The target is the bacterial growth inhibitor PemK: MNRGQLLIAVLSGDFGKPRPAVLVQSSALFDAESLLICPMTSEVETASRFRPLIHPTALNGLQEPSVIMTEKVTAVPRRRCRERIGELTPEQIEDLDTALMFVLGLD

The starting binder is an antibody Fv, with heavy-chain and light-chain variable domains: VH: EVQLVESGGGLVQPGGSLRLSCAASGFDLNRYVIHWVRQAPGKGLEWVAYIYLRISFTDYADSVKGRFTISADTSKNTAYLQMNSLRAEDTAVYYCARDLGDDSGESFGLLAYWGQGTLVTVSS VL: DIQMTQSPSSLSASVGDRVTITCRASQDIRGLLAWYQQKPGKAPKLLIYSADKLQSGVPSRFSGSGSGTDFTLTISSLQPEDFATYYCQQDFDEYITFGQGTKVEIK

Predicted structure:
């Protein structure tokens, strides 16, 4: 598993139905029992400084335009992270990083 | 006027195969999670599988994993349950159901709309 | 696996009675519980979701309560059309489980 990979996360609560999510943790943490992810939504009208719009590419495996909800970064058990569907492009990873730095107050 | 109509049930021998259909009307199949739930005669409800076509995702109960395959054909607005290696304990009425949650919804696993069911009998 | 235990397994009641059915989860499921009604030869019908929210078209005599592990369905004044089997169902885990059912019969 590498940072910037997209996988289907099966979450409970506010994001209960299966949805794409992006892995955001350091590669040094991939031995942990849980993973840090940002869920994605197809509600693209909610795109903002902290919700980058991600267009489908052959590499990322998305079927429609989606936004990364970086303000909803969360830890989930590894078993809730199911099928890998692709990975972000380098440009999309830059957008993710910029949004995370804003959301976490690191900019 | 959401409607779901199951078909394809019948009598089959152990080890046999059967394909169930779930014809949907009143909504686009690809925008909702479709579940299969079964009920053995005189018994309770057991979730079997779901498909969420929008993200090409399927999942299965452990009891059927490796034997059953859920799929869909959006041009016919129909979901399918391919059942292989059938066993006596697979005997049940099989329902398809649409999840309540829409694209913006926060819910999952809430089975708001159900078909009438189709009976599968696995008997030697 | 989250096991759902209903009680009682059956009960007899008269029209106008207040009926209470309980459901216990084997672990904390927050408020992620639904109630279904099933009449003989018919598909189940969703009554209550999120423990206490009434599905559209369901009479107000039905109510739900509880959180965590203990949940209750109440019918404030039983009507002839309410004789049926009732199931609870959790949607907290990545897969769905139902209770064994409670049959409500006419006295």
């Amino acid at each position: 598993m590498n940072r910037g990979q997209l996988l289907i996360a099966v979450l409970s609560g506010d994001f209960g139905k299966p949805r794409p999510a992006v892995l955001v943790q350091s590669s040094a943490l991939f031995d942990a029992e849980s993973l840090l992810i940002c869920p994605m939504t197809s509600e693209v009208e909610t795109a903002s400084r902290f919700r980058p719009l991600i267009h489908p590419t052959a590499l990322n495996g998305l079927q429609e335009p989606s936004v990364i909800m970086t303000e909803k970064v969360t830890a989930v058990p590894r078993r809730r992270c199911r099928e890998r569907i692709g990975e972000l492009t380098p440009e999309q990873i830059e957008d993710l990083d910029t949004a995370l730095m804003f959301v976490l107050g690191l900019d | 006027e959401v409607q779901l109509v199951e078909s394809g049930g019948g009598l089959v021998q152990p080890g046999g195969s059967l394909r169930l259909s779930c014809a949907a009307s009143g909504f686009d199949l690809n925008r909702y999670v479709i579940h299969w739930v079964r009920q053995a005669p005189g018994k309770g409800l057991e979730w079997v599988a779901y498909i969420y076509l929008r993200i090409s995702f399927t999942d299965y109960a452990d009891s059927v994993k490796g034997r059953f395959t859920i799929s869909a054909d959006t041009s016919k607005n129909t979901a399918y349950l391919q059942m292989n290696s059938l066993r006596a304990e697979d005997t049940a009425v099989y329902y398809c159901a649409r999840d309540l949650g829409d694209d913006s919804g926060e819910s999952f696993g809430l089975l708001a709309y159900w078909g009438q069911g189709t009976l599968v009998t696995v008997s030697s | 696996d989250i096991q759902m235990t209903q009680s009682p397994s059956s009960l007899s009641a008269s029209v106008g009675d207040r009926v209470t059915i309980t459901c216990r989860a084997s672990q904390d499921i927050r408020g992620l519980l639904a109630w279904y009604q099933q009449k003989p030869g018919k598909a189940p019908k969703l009554l209550i979701y999120s423990a206490d929210k009434l599905q559209s078209g369901v009479p107000s005599r039905f109510s739900g309560s509880g959180s965590g592990t203990d949940f209750t369905l109440t019918i404030s004044s039983l009507q002839p059309e309410d004789f049926a089997t009732y199931y609870c169902q959790q949607d907290f885990d990545e897969y769905i489980t139902f209770g064994q059912g409670t049959k409500v019969e006419i006295k």

The site on PemK includes a loop running through V10 and S12 to P18, flanked by the strand residues I8, R19 and P20. Other loops contribute S42, E43, Q63 to P65, R82 and E83, and a helix adds R80. Numbering is sequential along each chain and follows no antibody convention. All structures and binding changes here are computed, not measured in the laboratory. The starting Fv, which cannot be placed reliably on the target, is the first baseline.

## Variant 1: heavy-chain 101 and 106

The binder is changed by heavy-chain G101→D/E106→R, and the prediction is enhanced binding. The Fv now takes up a defined position, in which heavy-chain R106 forms a backbone-to-backbone hydrogen bond with target G16, while D101 in the same CDR-H3 loop finds no lasting partner. A backbone bond does not require arginine, so the contacts leave the cause of the gain open. Both mutations enter the baseline.

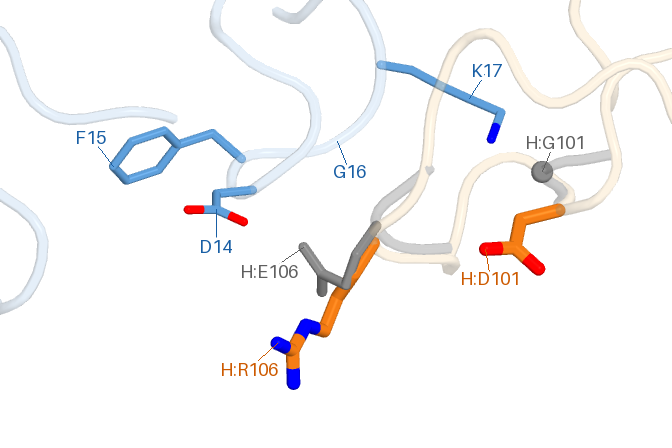
Heavy-chain G101→D/E106→R, with old side chains in gray, new ones in orange, and target D14, F15, G16 and K17 in blue. These views use one predicted model apiece and draw its polar contacts as dashes; the text follows the consensus of the predictions, so the two can differ.

## Variant 2: heavy-chain 52 and 107

After heavy-chain Y52→Q/S107→E, the modelled interface is far less stable. In the baseline, heavy-chain Y52 rests against target K17, and heavy-chain S107 grazes target G13, G16 and K17. The variant has no dependable binding mode. An aromatic ring suits the hydrocarbon stem of a lysine, so its removal may be responsible, although the new glutamate could also contribute.

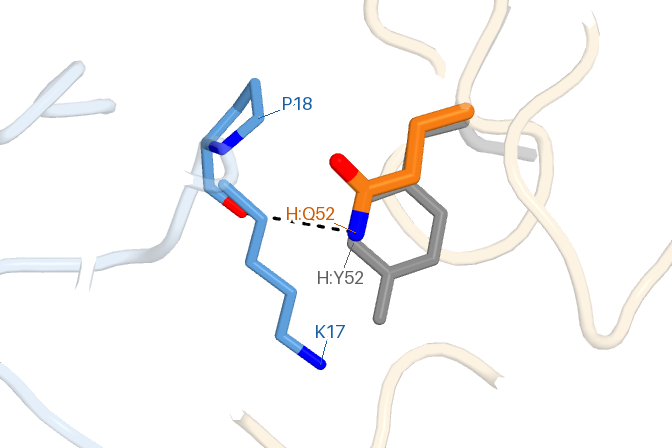
Heavy-chain Y52→Q beside target K17 and P18.

## Variant 3: heavy-chain 59 and 103

Predicted affinity following heavy-chain D59→H/D103→I turns out much lower. Heavy-chain D59 ordinarily forms a salt bridge with target R82, and heavy-chain D103 lightly touches target K17 and S42. With both carboxylates gone, the Fv's placement becomes uncertain, which suggests that negative charge near these basic residues matters.

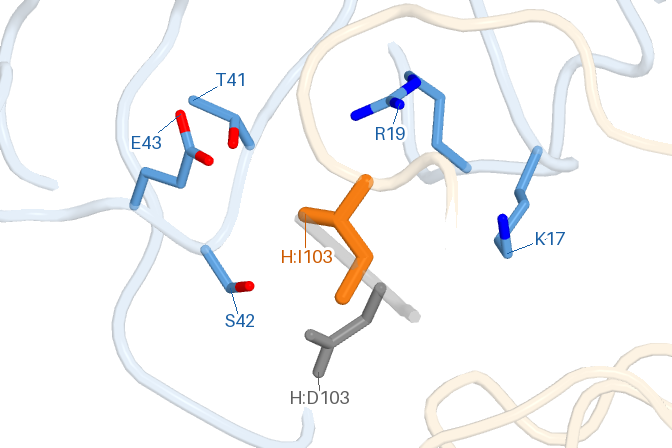
Heavy-chain D103→I, with the variant laid onto the baseline pose, near target K17, R19, T41, S42 and E43.

## Variant 4: heavy-chain 52 and light-chain 91

Heavy-chain Y52→F/light-chain D91→L registers as a predicted regression from the baseline. The original tyrosine lies against target K17 and the aspartate just reaches target G13, but neither replacement can be located with confidence. Phenylalanine keeps the ring, so the cost may come from the missing hydroxyl, the hydrophobic leucine, or both.

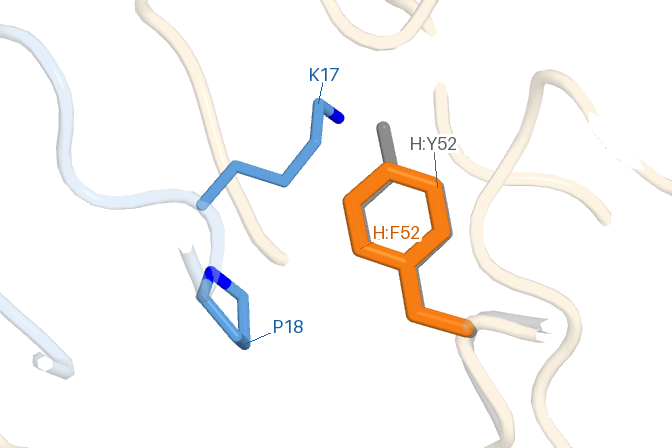
Heavy-chain Y52→F beside target K17 and P18.

## Variant 5: heavy-chain 30 and 105

The binder receives heavy-chain N30→Y/G105→K, and computed binding improves. Heavy-chain Y30 hydrogen-bonds to target Q63, where the shorter asparagine has no steady contact. Heavy-chain 105 trades a glancing contact with target R19 for one with D14.

Elsewhere, the backbones of heavy-chain L53 and R54 gain hydrogen bonds to target Q63, while heavy-chain S104 leaves target E43. Better anchoring around Q63 is a plausible explanation, though neither mutation is tested alone. Both are carried forward.

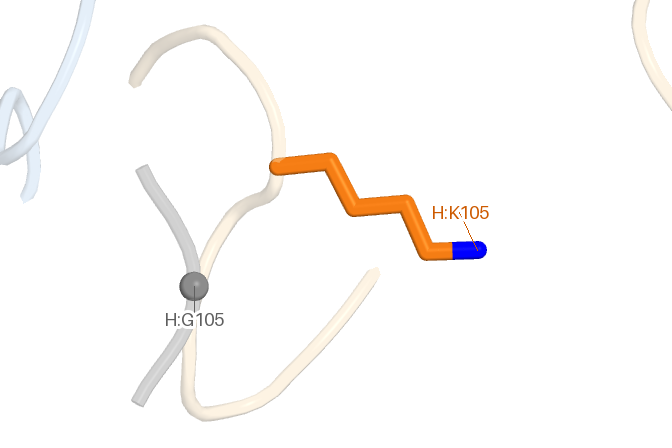
Heavy-chain G105→K, with the old binder laid onto the new pose and no target residue close enough to draw.

## Variant 6: heavy-chain 103 and 106

The modelled interface after heavy-chain D103→S/R106→D is about as stable as before. Serine removes a negative charge close to target E43 and only brushes target K17. Where heavy-chain R106 skims target G13 and D14, aspartate makes a salt bridge with target R19 and backbone hydrogen bonds with G16 and K17. These attractive contacts bring no net gain, so the baseline stays.

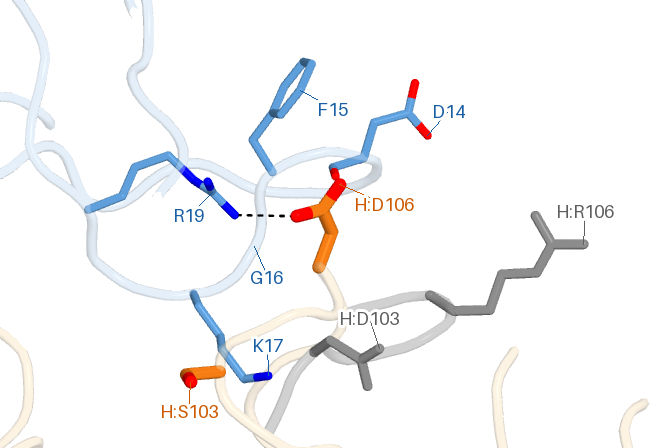
Heavy-chain D103→S/R106→D, with the old binder laid onto the new pose, near target D14 to K17 and R19.

## Variant 7: heavy-chain 55 and 56

Following heavy-chain I55→L/S56→A, expected affinity falls steeply. Heavy-chain I55 normally sits on the nonpolar patch of target I8, P18 and P20, and heavy-chain S56 hydrogen-bonds to target Q63. No convincing complex emerges for the variant. Leucine branches differently from isoleucine and alanine lacks the hydroxyl, so either change might unsettle CDR-H2.

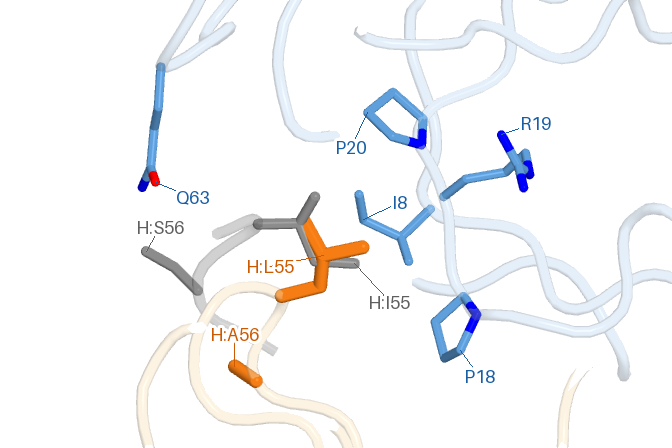
Heavy-chain I55→L/S56→A with target I8, P18, R19, P20 and Q63.

## Variant 8: heavy-chain 33 and 55

Heavy-chain V33→G/I55→Y counts as a step back in predicted binding. Glycine gives up the valine's contact with target K17. Tyrosine still covers target I8, P18 and P20 and adds R19, and heavy-chain F108 reaches target V10. However, heavy-chain L53 and R54 lose their backbone bonds to target Q63, and R54 comes away from target E64. The larger ring may fit only by displacing its neighbours.

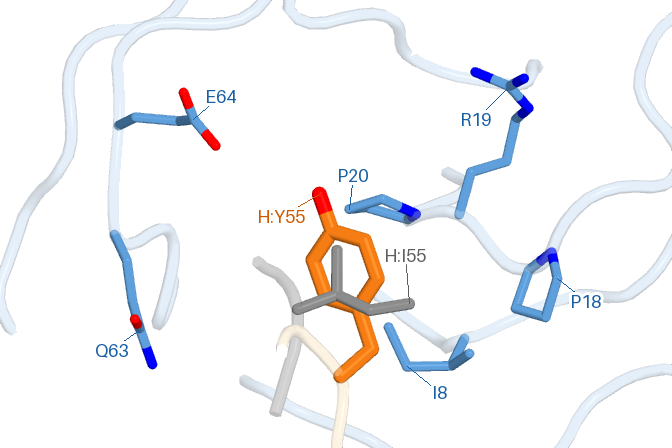
Heavy-chain I55→Y with target I8, P18, R19, P20, Q63 and E64.

## Variant 9: heavy-chain 30, 33, 105 and 107

The binder is altered by heavy-chain Y30→R/V33→T/K105→S/S107→L, and impaired binding is predicted. The first three positions lose their contacts with target Q63, K17 and D14 respectively, and the fourth shifts its light touch from target G13 to K17.

Backbone bonds also disappear from heavy-chain L53 and R54 to target Q63, and from light-chain F92 to target S12. A new salt bridge between heavy-chain D99 and target K17 apparently cannot repay such widespread losses.

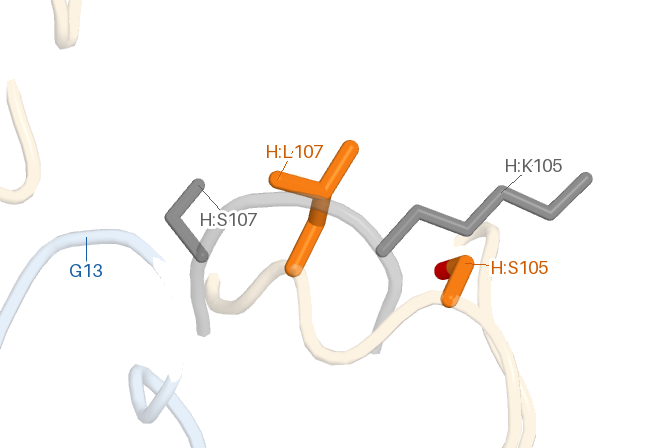
Heavy-chain K105→S/S107→L near target G13.

## Variant 10: heavy-chain 103

With heavy-chain D103→S alone, the computed interface is much less stable. The aspartate lies near the like charge of target E43, yet removing it leaves the Fv without a reliable placement, a result its contacts do not explain. Variant 6 differs only by also carrying heavy-chain R106→D and matches the baseline, so that mutation appears to compensate. CDR-H3 may need an acidic residue at one of these positions.

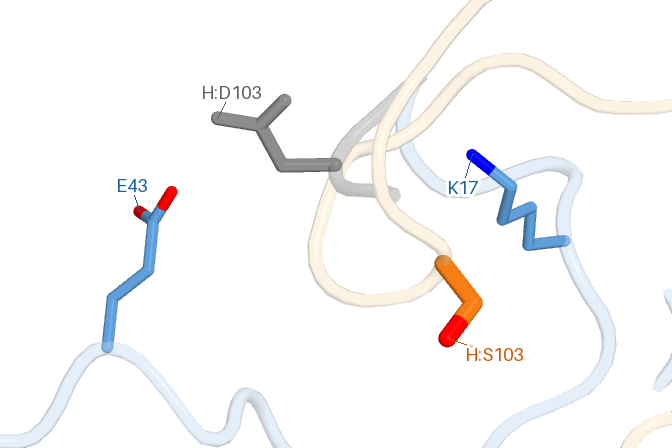
Heavy-chain D103→S, with the variant laid onto the baseline pose, near target K17 and E43.

## Variant 11: heavy-chain 56, 57 and 106, light-chain 91

Predicted affinity following heavy-chain S56→N/F57→Y/R106→D and light-chain D91→N turns out higher. In place of the arginine's faint contacts, heavy-chain D106 lies against target F15, pairs its backbone with G16 and K17, and forms a salt bridge with R19. Heavy-chain Y57 retains the phenylalanine's seat on target I8, P18, R82 and E83. Heavy-chain N56 merely grazes target Q63, losing the serine's hydrogen bond, and light-chain 91 has no steady contact in either form.

Heavy-chain D103 moves from target E43 to a backbone bond with S42, and heavy-chain Y30 exchanges its bond to target Q63 for packing against E64. Light-chain F92 transfers its backbone bond from target S12 to G13. Charge pairing with R19 is an appealing explanation, but the gain belongs to the four mutations together, and all join the baseline.

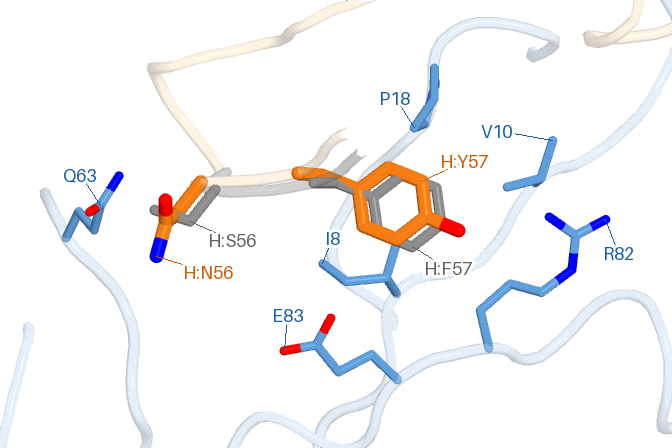
Heavy-chain S56→N/F57→Y with target I8, V10, P18, Q63, R82 and E83.

## Variant 12: heavy-chain 102 and 103, light-chain 92 and 95

Heavy-chain D102→W/D103→Q with light-chain F92→S/Y95→Q marks a large predicted regression. In the baseline, heavy-chain D102 brushes target K17, and heavy-chain D103 bonds to target S42 despite the nearby charge of E64. Light-chain F92 covers target S12 and G13, while light-chain Y95 just meets target R82. The variant finds no well-defined position, perhaps because it sheds two acids and the ring covering an exposed stretch of target backbone.

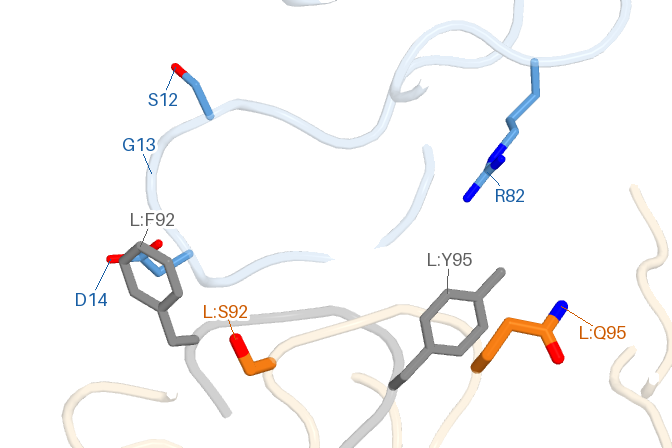
Light-chain F92→S/Y95→Q near target S12, G13, D14 and R82.

## Variant 13: heavy-chain 52 and 106

The binder takes on heavy-chain Y52→W/D106→L, and modelled binding is severely impaired. No trustworthy complex remains. Leucine cannot reproduce the aspartate's salt bridge with target R19, and tryptophan may be too bulky where tyrosine fits against target K17 and P18. The two possible costs cannot be separated.

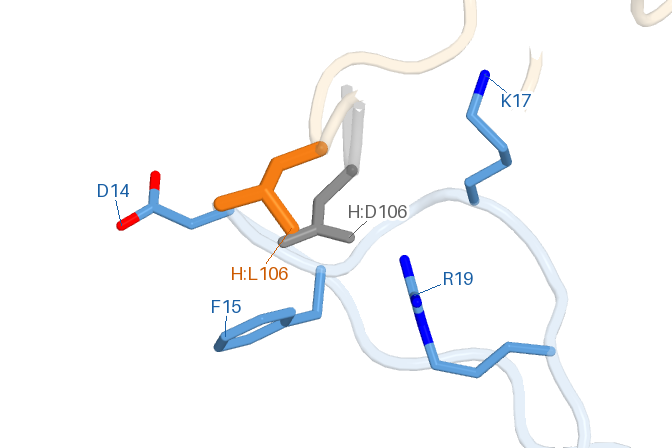
Heavy-chain D106→L, with the variant laid onto the baseline pose, near target D14, F15, K17 and R19.

## Variant 14: heavy-chain 57

The interface after heavy-chain Y57→W is predicted to be less stable. Tryptophan meets the same target residues as tyrosine: I8, P18, R82 and E83. Light-chain Y95 gains a hydrogen bond to target R82, but light-chain F92 loses its backbone pairing with target G13. The larger ring may shift the Fv enough to disturb contacts made by the other chain.

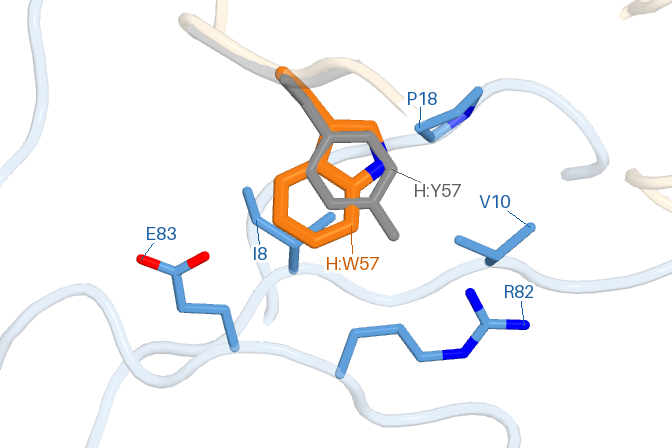
Heavy-chain Y57→W with target I8, V10, P18, R82 and E83.

## Variant 15: heavy-chain 52 and 107

Computed affinity following heavy-chain Y52→L/S107→I comes out lower. Leucine keeps the tyrosine's contact with target K17 but misses P18. Isoleucine only skims target D14, whereas the serine's backbone bonds to K17. Heavy-chain D101 and D103 also lose backbone bonds, to target K17 and S42 respectively, suggesting that CDR-H3 sits less snugly.

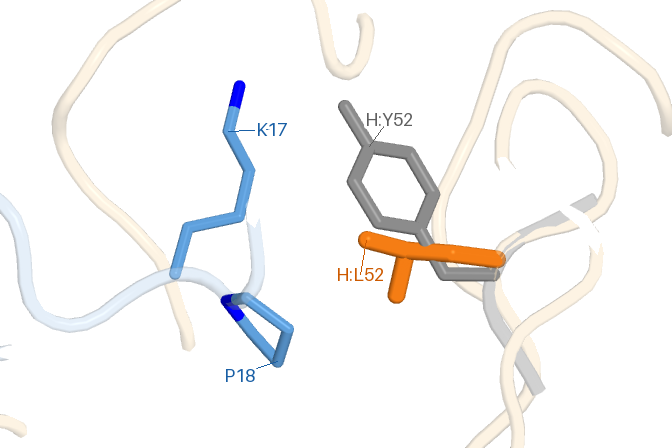
Heavy-chain Y52→L beside target K17 and P18.

## Variant 16: light-chain 31

Light-chain G31→N amounts to no appreciable change in predicted binding. Neither glycine nor asparagine holds a steady contact with the target, consistent with a position outside the working interface. The baseline keeps glycine.

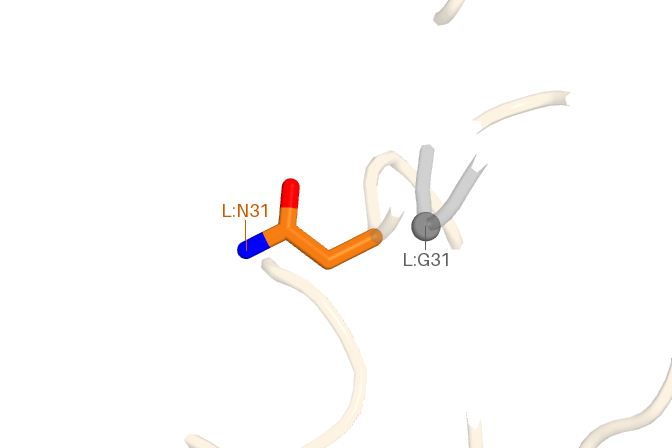
Light-chain G31→N, with no target residue close enough to draw.

## Variant 17: heavy-chain 54

The binder is changed by heavy-chain R54→Y, and stronger binding is expected. Like arginine, tyrosine lies against target S42 and E64 and bonds through its backbone to Q63. Heavy-chain D103 gains a further hydrogen bond to target S42. Despite the acidic E64, this position seems to benefit more from a flat, rigid ring than from positive charge. The mutation is kept.

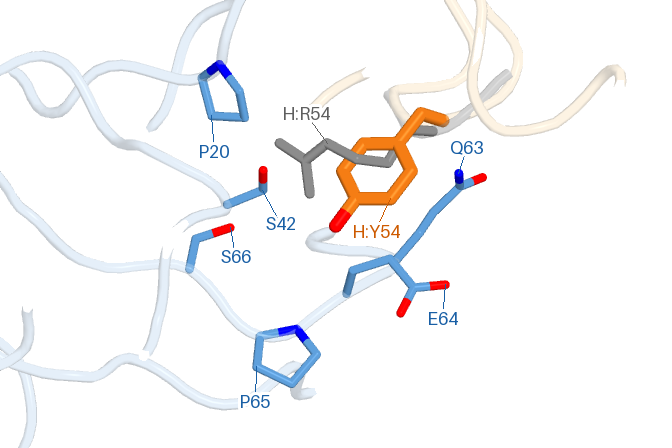
Heavy-chain R54→Y with target P20, S42, Q63, E64, P65 and S66.

## What PemK asks of a binder

Variant 17 is the best design overall, with a confidently modelled interface and far better predicted binding than the start. It carries heavy-chain N30→Y/R54→Y/S56→N/F57→Y/G101→D/G105→K/E106→D and light-chain D91→N.

Its sequence is: VH: EVQLVESGGGLVQPGGSLRLSCAASGFDLYRYVIHWVRQAPGKGLEWVAYIYLYINYTDYADSVKGRFTISADTSKNTAYLQMNSLRAEDTAVYYCARDLDDDSKDSFGLLAYWGQGTLVTVSS VL: DIQMTQSPSSLSASVGDRVTITCRASQDIRGLLAWYQQKPGKAPKLLIYSADKLQSGVPSRFSGSGSGTDFTLTISSLQPEDFATYYCQQNFDEYITFGQGTKVEIK

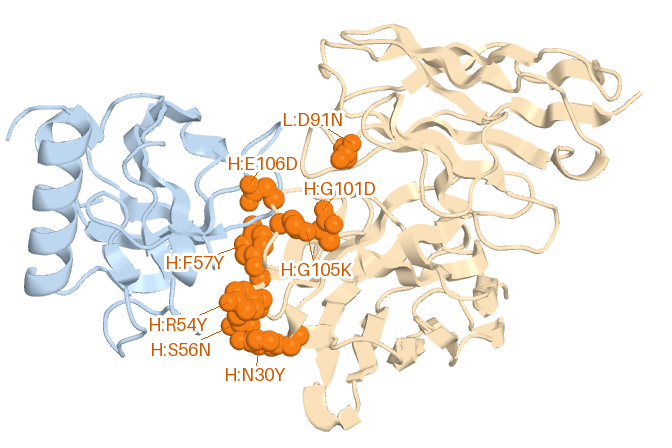
The final complex, with the target in pale blue, the binder in pale orange, and side chains that differ from the start as orange spheres.

The predictions favor a closely fitted CDR-H2. Heavy-chain Y50 and Y52 cover target P18 and K17, heavy-chain I55 occupies the target's I8, P18 and P20 patch, and heavy-chain Y57 spans target I8 and P18 while hydrogen-bonding to R82. Heavy-chain Y30 and Y54 lie against target E64, with backbone bonds holding neighbouring Q63. Single mutations support tyrosine over arginine at heavy-chain 54, and over tryptophan at 57.

They also favor acids opposite the target's arginines: heavy-chain D106 for R19, heavy-chain D59 and light-chain E94 for R82, and light-chain D93 for R80. An aspartate-rich CDR-H3 grips target K17 through backbone bonds and target S42 through heavy-chain D103. The glycine-containing target loop takes nonpolar cover from heavy-chain F108 and light-chain L32 and F92.

The predictions discourage replacing heavy-chain Y52 or I55, even conservatively, or enlarging heavy-chain S107, although that evidence comes entirely from combined mutations. They also caution against removing heavy-chain D103 merely because a like charge lies nearby, and against gaining new contacts at the expense of the backbone bonds to target G13, K17 and Q63.